Designing a minibinder against Cas4

The target is the CRISPR-associated exonuclease Cas4 from Bacillota.

Target sequence: MINIRTIQHYMYCPRRFGLLEIENAWAENVSVVLANIMHENVHSGKHQFKSNNKVVLSSVTLYNDELDLYGVADCIEFCKNKDGVPIDGLDGKYTVRLVEYKPTQPKDGSIRETDAIQVFAQKLCADYIWKCNSEGCIYYADTRKRVKMPFNEEYDRYKALLDDLVGKMQNVMENGVIPPKIKGQKCSGCSIKDLCMPKTKKYSIKQIIEEDCV

Starting binder: MLEPNESLGLSDRQWRRILKQLEDPSGRRMLGEERYQQVLEIFRTAKTIEELERRWLEFMAAVQ

The predicted pose of the binder on its target:
């Protein structure tokens, strides 16, 4: 299963994803699947606000078994609306809106493509869980603005990009082959520069131990 | 591959989610064959979902 959080990491550097994110990903995914089953995970988030017309949950577990995705949404707003869908445990019909929190808006007012793909992946999970057509926005703390996600206008482009990324990430996870370094990649500030570009021949810890004992 | 563990009381959909994750080749790569077979035995023999999670977490803590 692909953690939505790691899609942005893959977009930054596929090689870094291969070196850091897949080592324990299998064990983490098993634990997440078990936890979700135990908790009947339709409404996993914490209540932040409830009124007659609106329910707001935070830290909501999302998944889509058909797309091999899982993740956690920052905030989901259920707004009572006759044109919405029934939501288990709520009376009436609701529209579903994802709200992603980011600290800083781009200067030109655009949405970063990495953030757009994150919220789009969350949308596909929410729509799978609640059989809806969820809305999305990004709330920028610095400007205090909600920027609406252009899901209707950009659906085909976002879906094609997401499918390509997920397919590549699944291939890395299945075959275990660490992606090559990308020409022109910005590597300043990368926490794993020594692991990625070793100056000397490095063995696994097991090989190092065996060599010392001979 | 792994037969459904009917003692767990899971829906077919819930079991398929577990199976899909367990069958990912990265599990054998992470653990090696012997430890991976021990994981399959945990999933095969647990009597409740709570026992399954407990034994899984204990197993993974021991691998660390």
């Amino acid at each position: 299963m692909i953690n939505i959080r790691t899609i942005q990491h893959y977009m930054y550097c596929p090689r870094r994803f291969g070196l850091l994110e897949i080592e324990n990903a299998w064990a983490e995914n098993v634990s997440v699947v078990l936890a979700n089953i135990m908790h009947e995970n339709v409404h996993s988030g914490k209540h932040q606000f409830k009124s007659n017309n609106k329910v707001v949950l935070s830290s909501v577990t999302l998944y889509n078994d058909e797309l091999d995705l899982y993740g956690v949404a920052d905030c989901i707003e259920f707004c009572k609306n006759k044109d919405g869908v029934p939501i288990d445990g709520l009376d009436g019909k609701y529209t579903v809106r994802l709200v992603e929190y980011k600290p800083t808006q781009p200067k030109d007012g655009s949405i970063r493509e990495t953030d757009a793909i994150q919220v789009f992946a969350q949308k596909l999970c929410a729509d799978y869980i609640w059989k809806c057509n969820s809305e999305g926005c990004i709330y920028y703390a610095d400007t205090r603005k909600r920027v609406k996600m252009p899901f209707n206008e950009e659906y085909d482009r976002y879906k094609a990009l997401l499918d390509d990324l997920v397919g590549k990430m699944q291939n890395v996870m299945e075959n275990g082959v660490i992606p090559p370094k990308i020409k022109g990649q910005k590597c300043s500030g990368c926490s794993i520069k020594d692991l990625c570009m070793p100056k000397t021949k490095k063995y696994s810890i097991k090989q190092i131990i065996e060599e010392d004992c001979v | 591959m792994l037969e459904p563990n009917e003692s767990l009381g899971l829906s077919d959909r819930q079991w398929r989610r577990i199976l899909k994750q367990l069958e990912d080749p990265s599990g054998r790569r992470m653990l090696g064959e012997e430890r991976y077979q021990q994981v399959l035995e945990i999933f095969r023999t647990a009597k409740t979902i709570e026992e399954l999670e407990r034994r899984w977490l204990e197993f993974m803590a021991a691998v660390q």

All structures and effects on binding described here come from computer prediction rather than laboratory measurement.

Following R29D, the first trial, the complex with the target is predicted to be less stable. In the binder's second helix, R29 hydrogen-bonds to the backbone of the target's M173 and E174 and rests against N175. Aspartate is shorter and cannot donate those bonds, which may be why the variant has no reliable placement on the target. R29 stays.

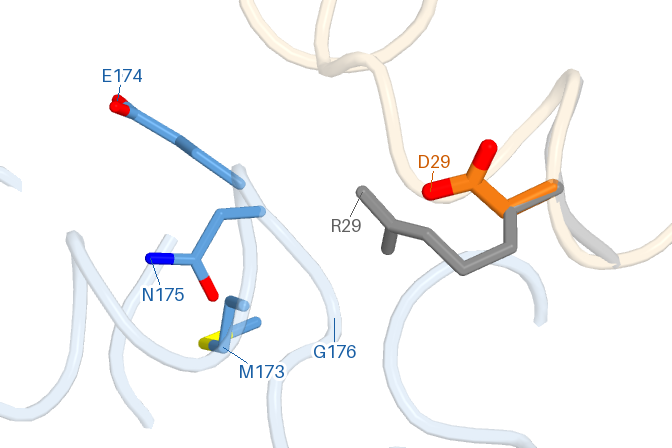
R29D near the target's M173, E174 and N175, with the variant overlaid on the earlier pose, the old side chain gray, the new one orange and target residues blue. The close-ups each come from a single predicted structure, whose polar contacts are dashed; a bond that most other predictions lack is treated as absent in the text.

Once R13L is introduced into the first helix, the predicted interaction stays about the same. The arginine has a hydrogen bond to the target's Y63 and a salt bridge to D65, whereas leucine only grazes D65. Those polar contacts apparently add little in this pose. With nothing gained, the starting binder remains the best design so far.

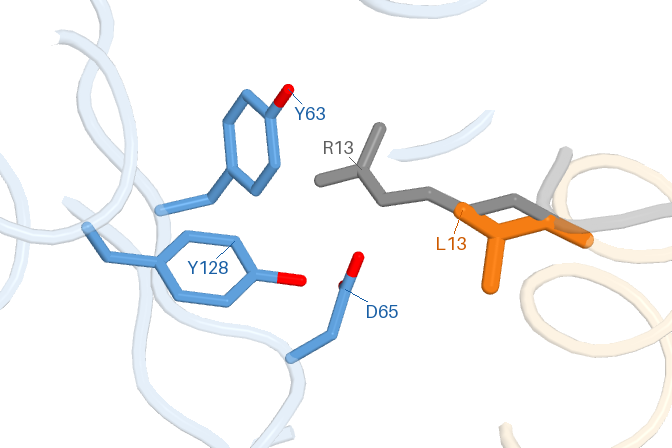
R13L beside the target's Y63, D65 and Y128.

According to the prediction, G27K makes the binder much worse at holding the target. G27, in the second helix, just brushes the target's W26, and with lysine there the binder finds no convincing position. Perhaps there is no room for a long charged side chain, or the backbone needs glycine's flexibility. The glycine stays.

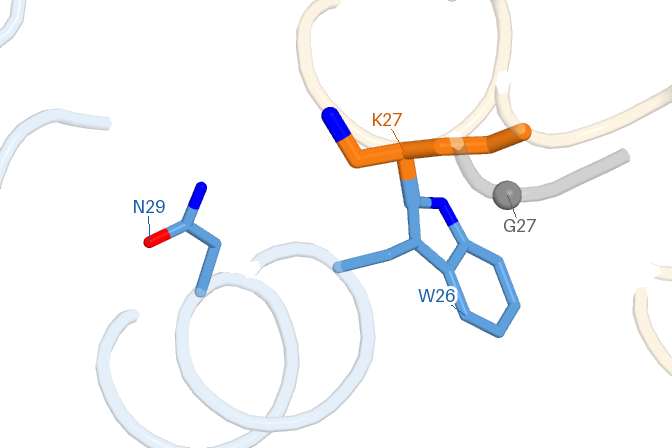
G27K with the target's W26 and N29.

Next comes L22V+E53N, and predicted affinity is roughly maintained. In the first helix, L22 only skims the target's W26 and V30, while valine sits against V30 and makes a backbone hydrogen bond to W26. In the fourth helix, asparagine touches the target's M38 as glutamate does. The pair seems tolerated, though their separate effects are unknown, and neither is kept.

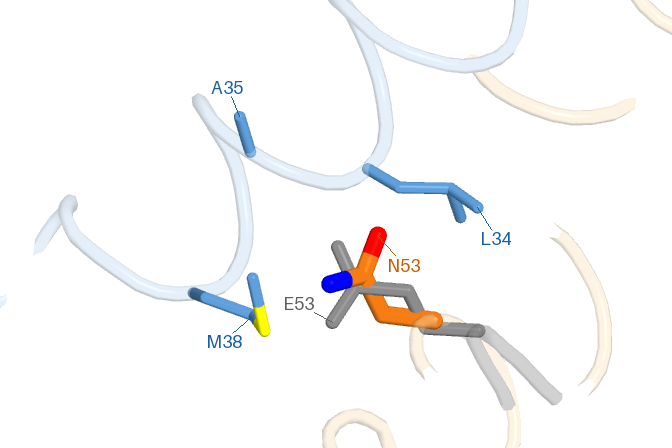
E53N, from L22V+E53N, near the target's L34, A35 and M38.

The verdict on R17F is improved predicted binding. R17, in the first helix, lies against the target's Y63 and forms a salt bridge with D65. Phenylalanine instead nestles among V33, N36, I37, T61, L62, Y63 and Y70, a largely hydrophobic patch where burying an aromatic ring plausibly outweighs the lost charge pair. The binder's R13 also trades its D65 salt bridge for hydrogen bonds to the target's T61 and contact with I129. R17F is carried forward.

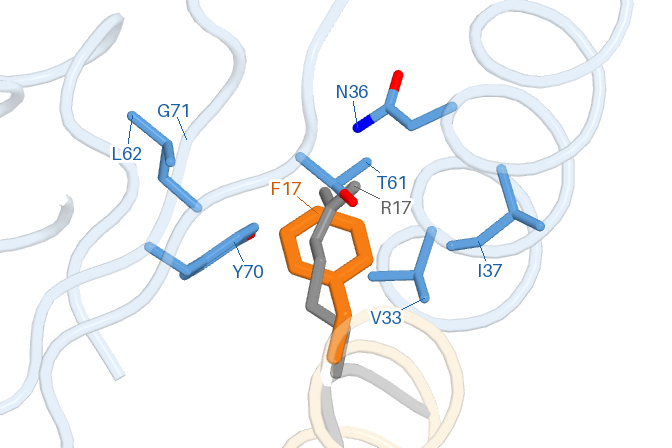
R17F among the target's V33, I37, T61, L62 and Y70, with the old binder overlaid on the new pose.

Following Q21L, the modelled complex is less stable. One turn along from F17, Q21 touches the target's N29, V30 and V33. Leucine keeps the backbone hydrogen bond to the target's W26 and reaches M1 and Y70, but leaves N29, while the binder's R13, Q14 and F17 lose touch with the target's W130, E40 and N36, respectively. Extra hydrophobic contact may come at the cost of how the helix sits. Q21 stays.

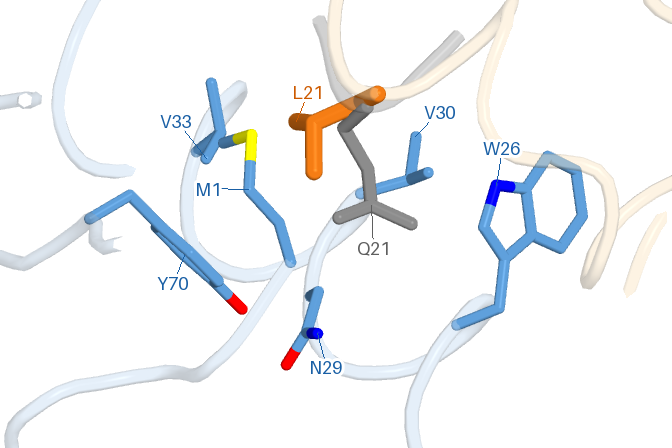
Q21L with the target's M1, W26, N29, V30, V33 and Y70.

Once F17Y is introduced, the predicted interaction weakens. Tyrosine's hydroxyl allows a hydrogen bond to the target's N36, but the ring loses phenylalanine's contacts with T61, L62, Y63 and Y70. The binder's R13 also lets go of the target's T61 and I129. The patch seems to suit a plain nonpolar ring better than one with a polar tip, and F17 is retained.

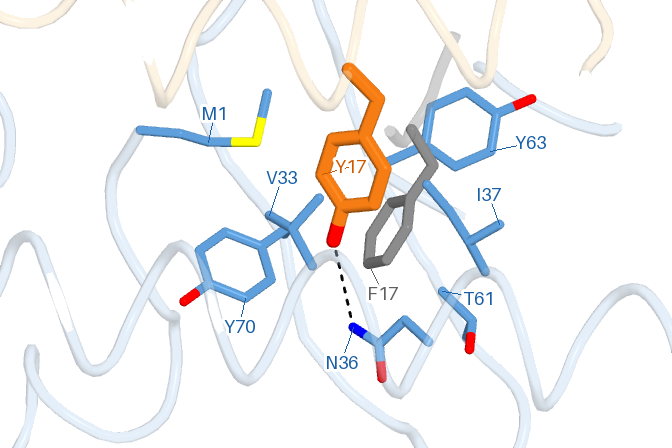
F17Y with the target's V33, N36, I37, T61, Y63 and Y70.

According to the prediction, E53K leaves the binder worse at holding the target. Both side chains lie against the target's M38, so the local contact does not explain the drop. Farther away, the binder's R13 loses the target's T61 and I129 and bonds to Y63 instead, hinting that the charge reversal unsettles the pose. E53 stays.

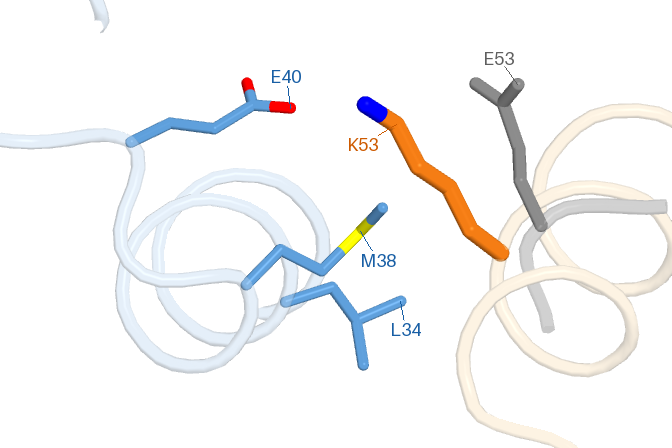
E53K near the target's L34, M38 and E40.

With L31Y, predicted affinity falls sharply. L31, in the second helix, presses against the target's W26, and the tyrosine variant cannot be placed with confidence. A larger, rigid ring with a hydroxyl probably does not fit where leucine meets the tryptophan. The substitution is dropped.

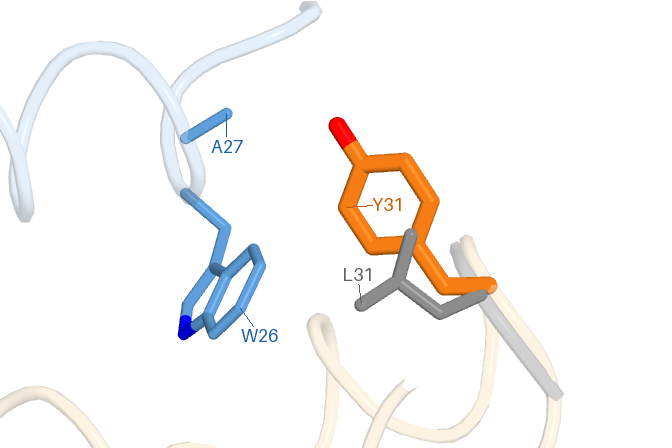
L31Y by the target's W26 and A27, with the variant overlaid on the earlier pose.

The verdict on W56F is reduced predicted binding. From the fourth helix, W56 covers the target's W26, A27, V30 and L34 and hydrogen-bonds to S31. Phenylalanine touches the same residues but has no ring NH to donate that bond, and the binder's R13 again loses the target's T61 and I129. Tryptophan's breadth and its donor may both matter, and it stays.

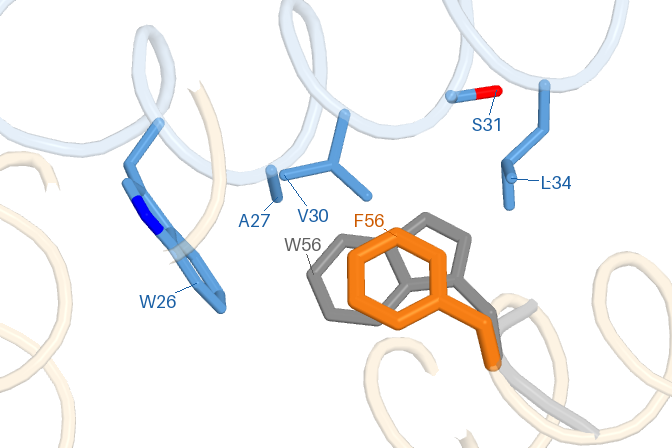
W56F against the target's W26, A27, V30, S31 and L34, with the old binder overlaid on the new pose.

Following K20R, the complex is predicted to be more stable. At this first-helix position, both lysine and arginine touch the target's M1 and form a salt bridge with D65. Arginine's broad, flat charged group may pair better with the aspartate, but the contacts alone do not show why it wins. The gain comes even though the binder's D12 now sits near a like charge, the target's D88. R20 joins F17 in the best design so far.

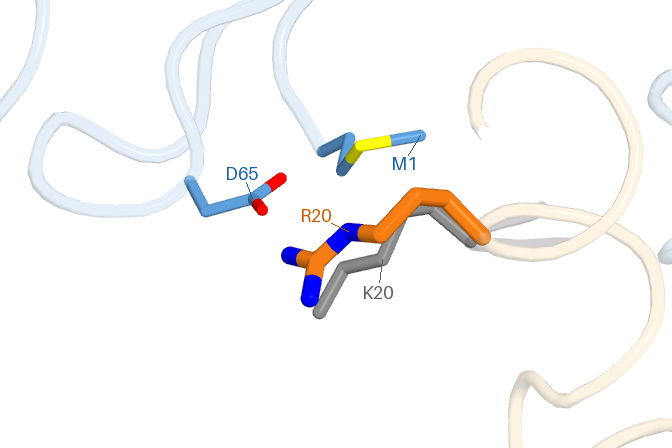
K20R with the target's M1 and D65.

Once E53M is introduced, the modelled interaction weakens. Methionine keeps glutamate's contact with the target's M38 and adds L34 and A35, while the binder's R20 gains a salt bridge to the target's D68. These changes look favorable and do not account for the result, a reminder that more contact need not mean a better design. E53 is kept.

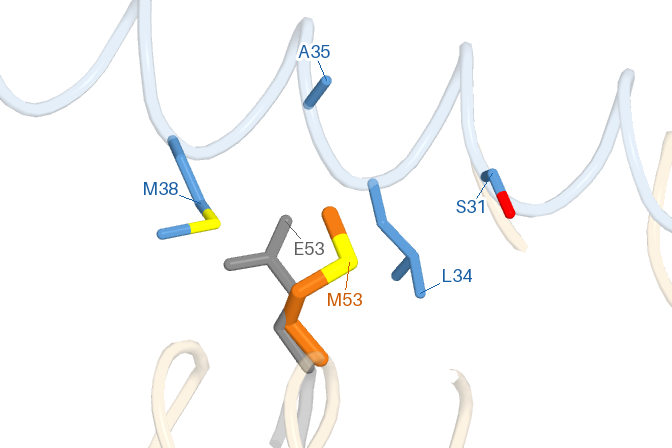
E53M near the target's S31, L34, A35 and M38.

According to the prediction, M30Q makes the binder better at holding the target. In the second helix, M30 rests on the target's A27, whereas glutamine hydrogen-bonds to the backbone of W26. The binder's F43 also comes into contact with the target's V30. Glutamine has a similar reach to methionine, and its amide likely helps by satisfying a backbone group. Q30 is carried forward.

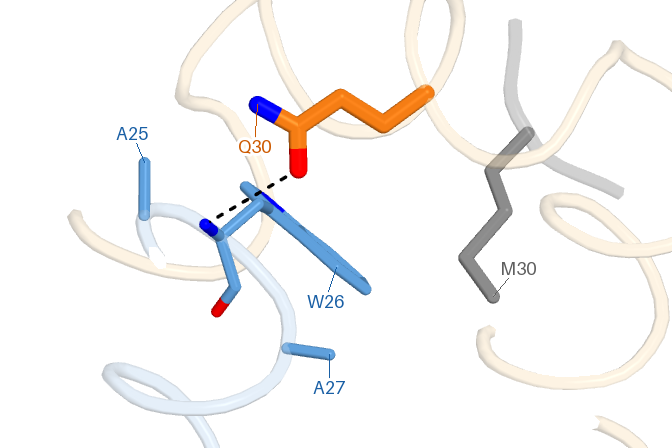
M30Q beside the target's A25, W26 and A27.

With R13Q, predicted affinity drops steeply, and no dependable pose emerges. By now the binder's R13 forms a salt bridge with the target's E40, hydrogen-bonds to both the side chain and backbone of T61, and lies against I129 and W130. Glutamine lacks the charge and length to do all this. Leucine was tolerated here in the starting binder, so the arginine seems to have become important only with the contacts it acquired later. It stays.

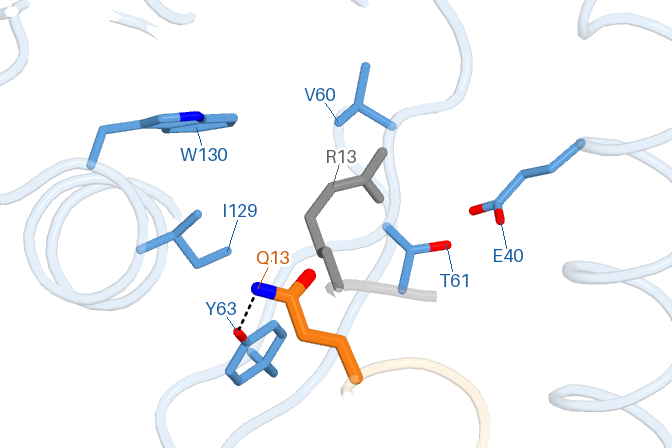
R13Q among the target's E40, T61, Y63, I129 and W130.

The verdict on S26D+V39A is improved predicted binding. In the second helix, aspartate settles against the target's W26, which serine only grazes. In the third, alanine keeps valine's contact with that same tryptophan. The binder's L22, W56 and M60 also gain contact with the target's V30, S31 and E28, respectively. That suggests a snugger fit around W26, although neither substitution can be credited alone. Both are kept.

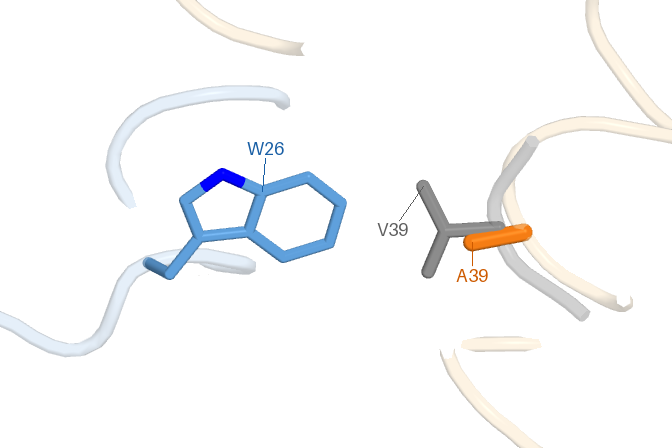
V39A, from S26D+V39A, next to the target's W26.

Following Q30L, the modelled complex is far less stable. The binder's Q30 both lies against the target's W26 and hydrogen-bonds to its backbone, while leucine hardly reaches it and cannot make the bond. With methionine also doing worse than glutamine, this position appears to reward a polar tip over hydrophobicity. Q30 stays.

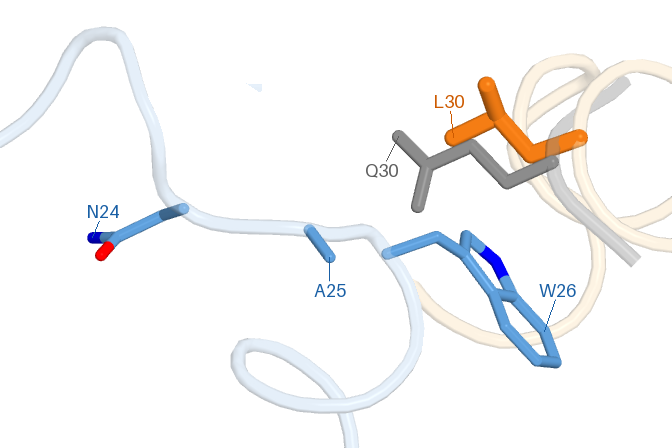
Q30L with the target's N24, A25 and W26.

Once L22R is introduced, the predicted interaction weakens greatly, leaving no trustworthy pose. The binder's L22 now sits against the target's W26 and V30, where a long charged side chain is probably hard to bury. Valine's earlier acceptability, alongside E53N, also fits a preference for compact nonpolar residues. L22 stays.

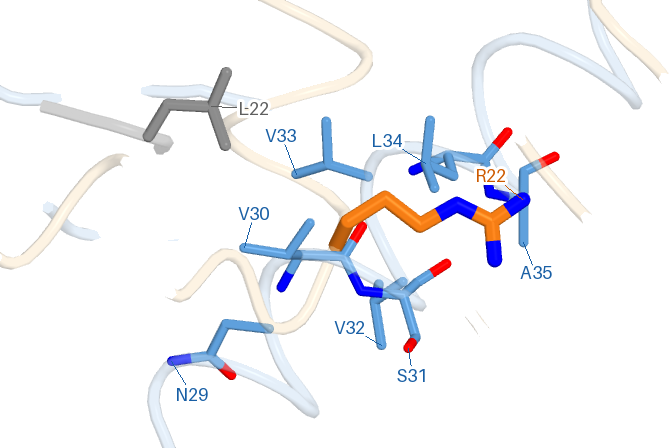
L22R near the target's N29, V30, V33 and L34, with the variant overlaid on the earlier pose.

The best design overall carries R17F+K20R+S26D+M30Q+V39A. It is predicted to bind far better than the starting binder, and its interface is modelled with confidence.

Final binder: MLEPNESLGLSDRQWRFILRQLEDPDGRRQLGEERYQQALEIFRTAKTIEELERRWLEFMAAVQ

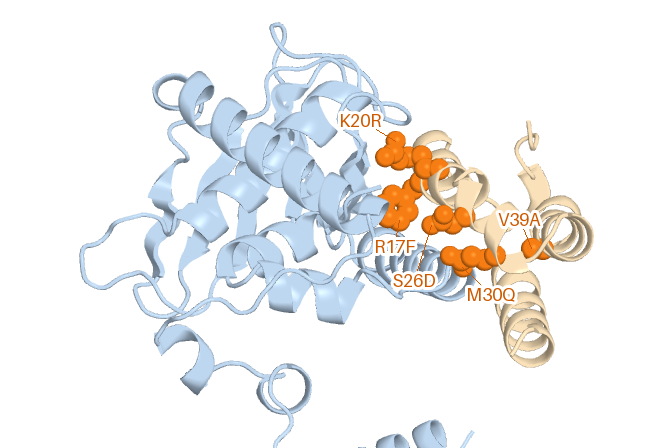
The final complex, with the target pale blue, the binder pale orange and side chains that differ from the start shown as orange spheres.

The predictions favor a binder that grips two neighboring areas of Cas4. One is the patch around the target's V33, I37, L62, Y63 and Y70, which suits phenylalanine at binder position 17 better than arginine or tyrosine. With that ring in place, arginines flank it, position 13 reaching the target's E40 and T61 and position 20 pairing with D65. Glutamine is preferred to leucine at binder position 21.

The other area centers on the target's W26 and V30. Here the predictions favor compact hydrophobic side chains at binder positions 22 and 31, glutamine at 30 to bond with the target's backbone, and tryptophan at 56 to cover the surface and bond to the target's S31. Glycine is best left at binder position 27, and aspartate at 26 with alanine at 39 is favored as a pair. They argue against crowding this area with arginine at 22, lysine at 27 or tyrosine at 31, against aspartate at 29, and against lysine or methionine at 53. Above all, they discourage giving up a well-placed hydrogen bond for a more hydrophobic side chain.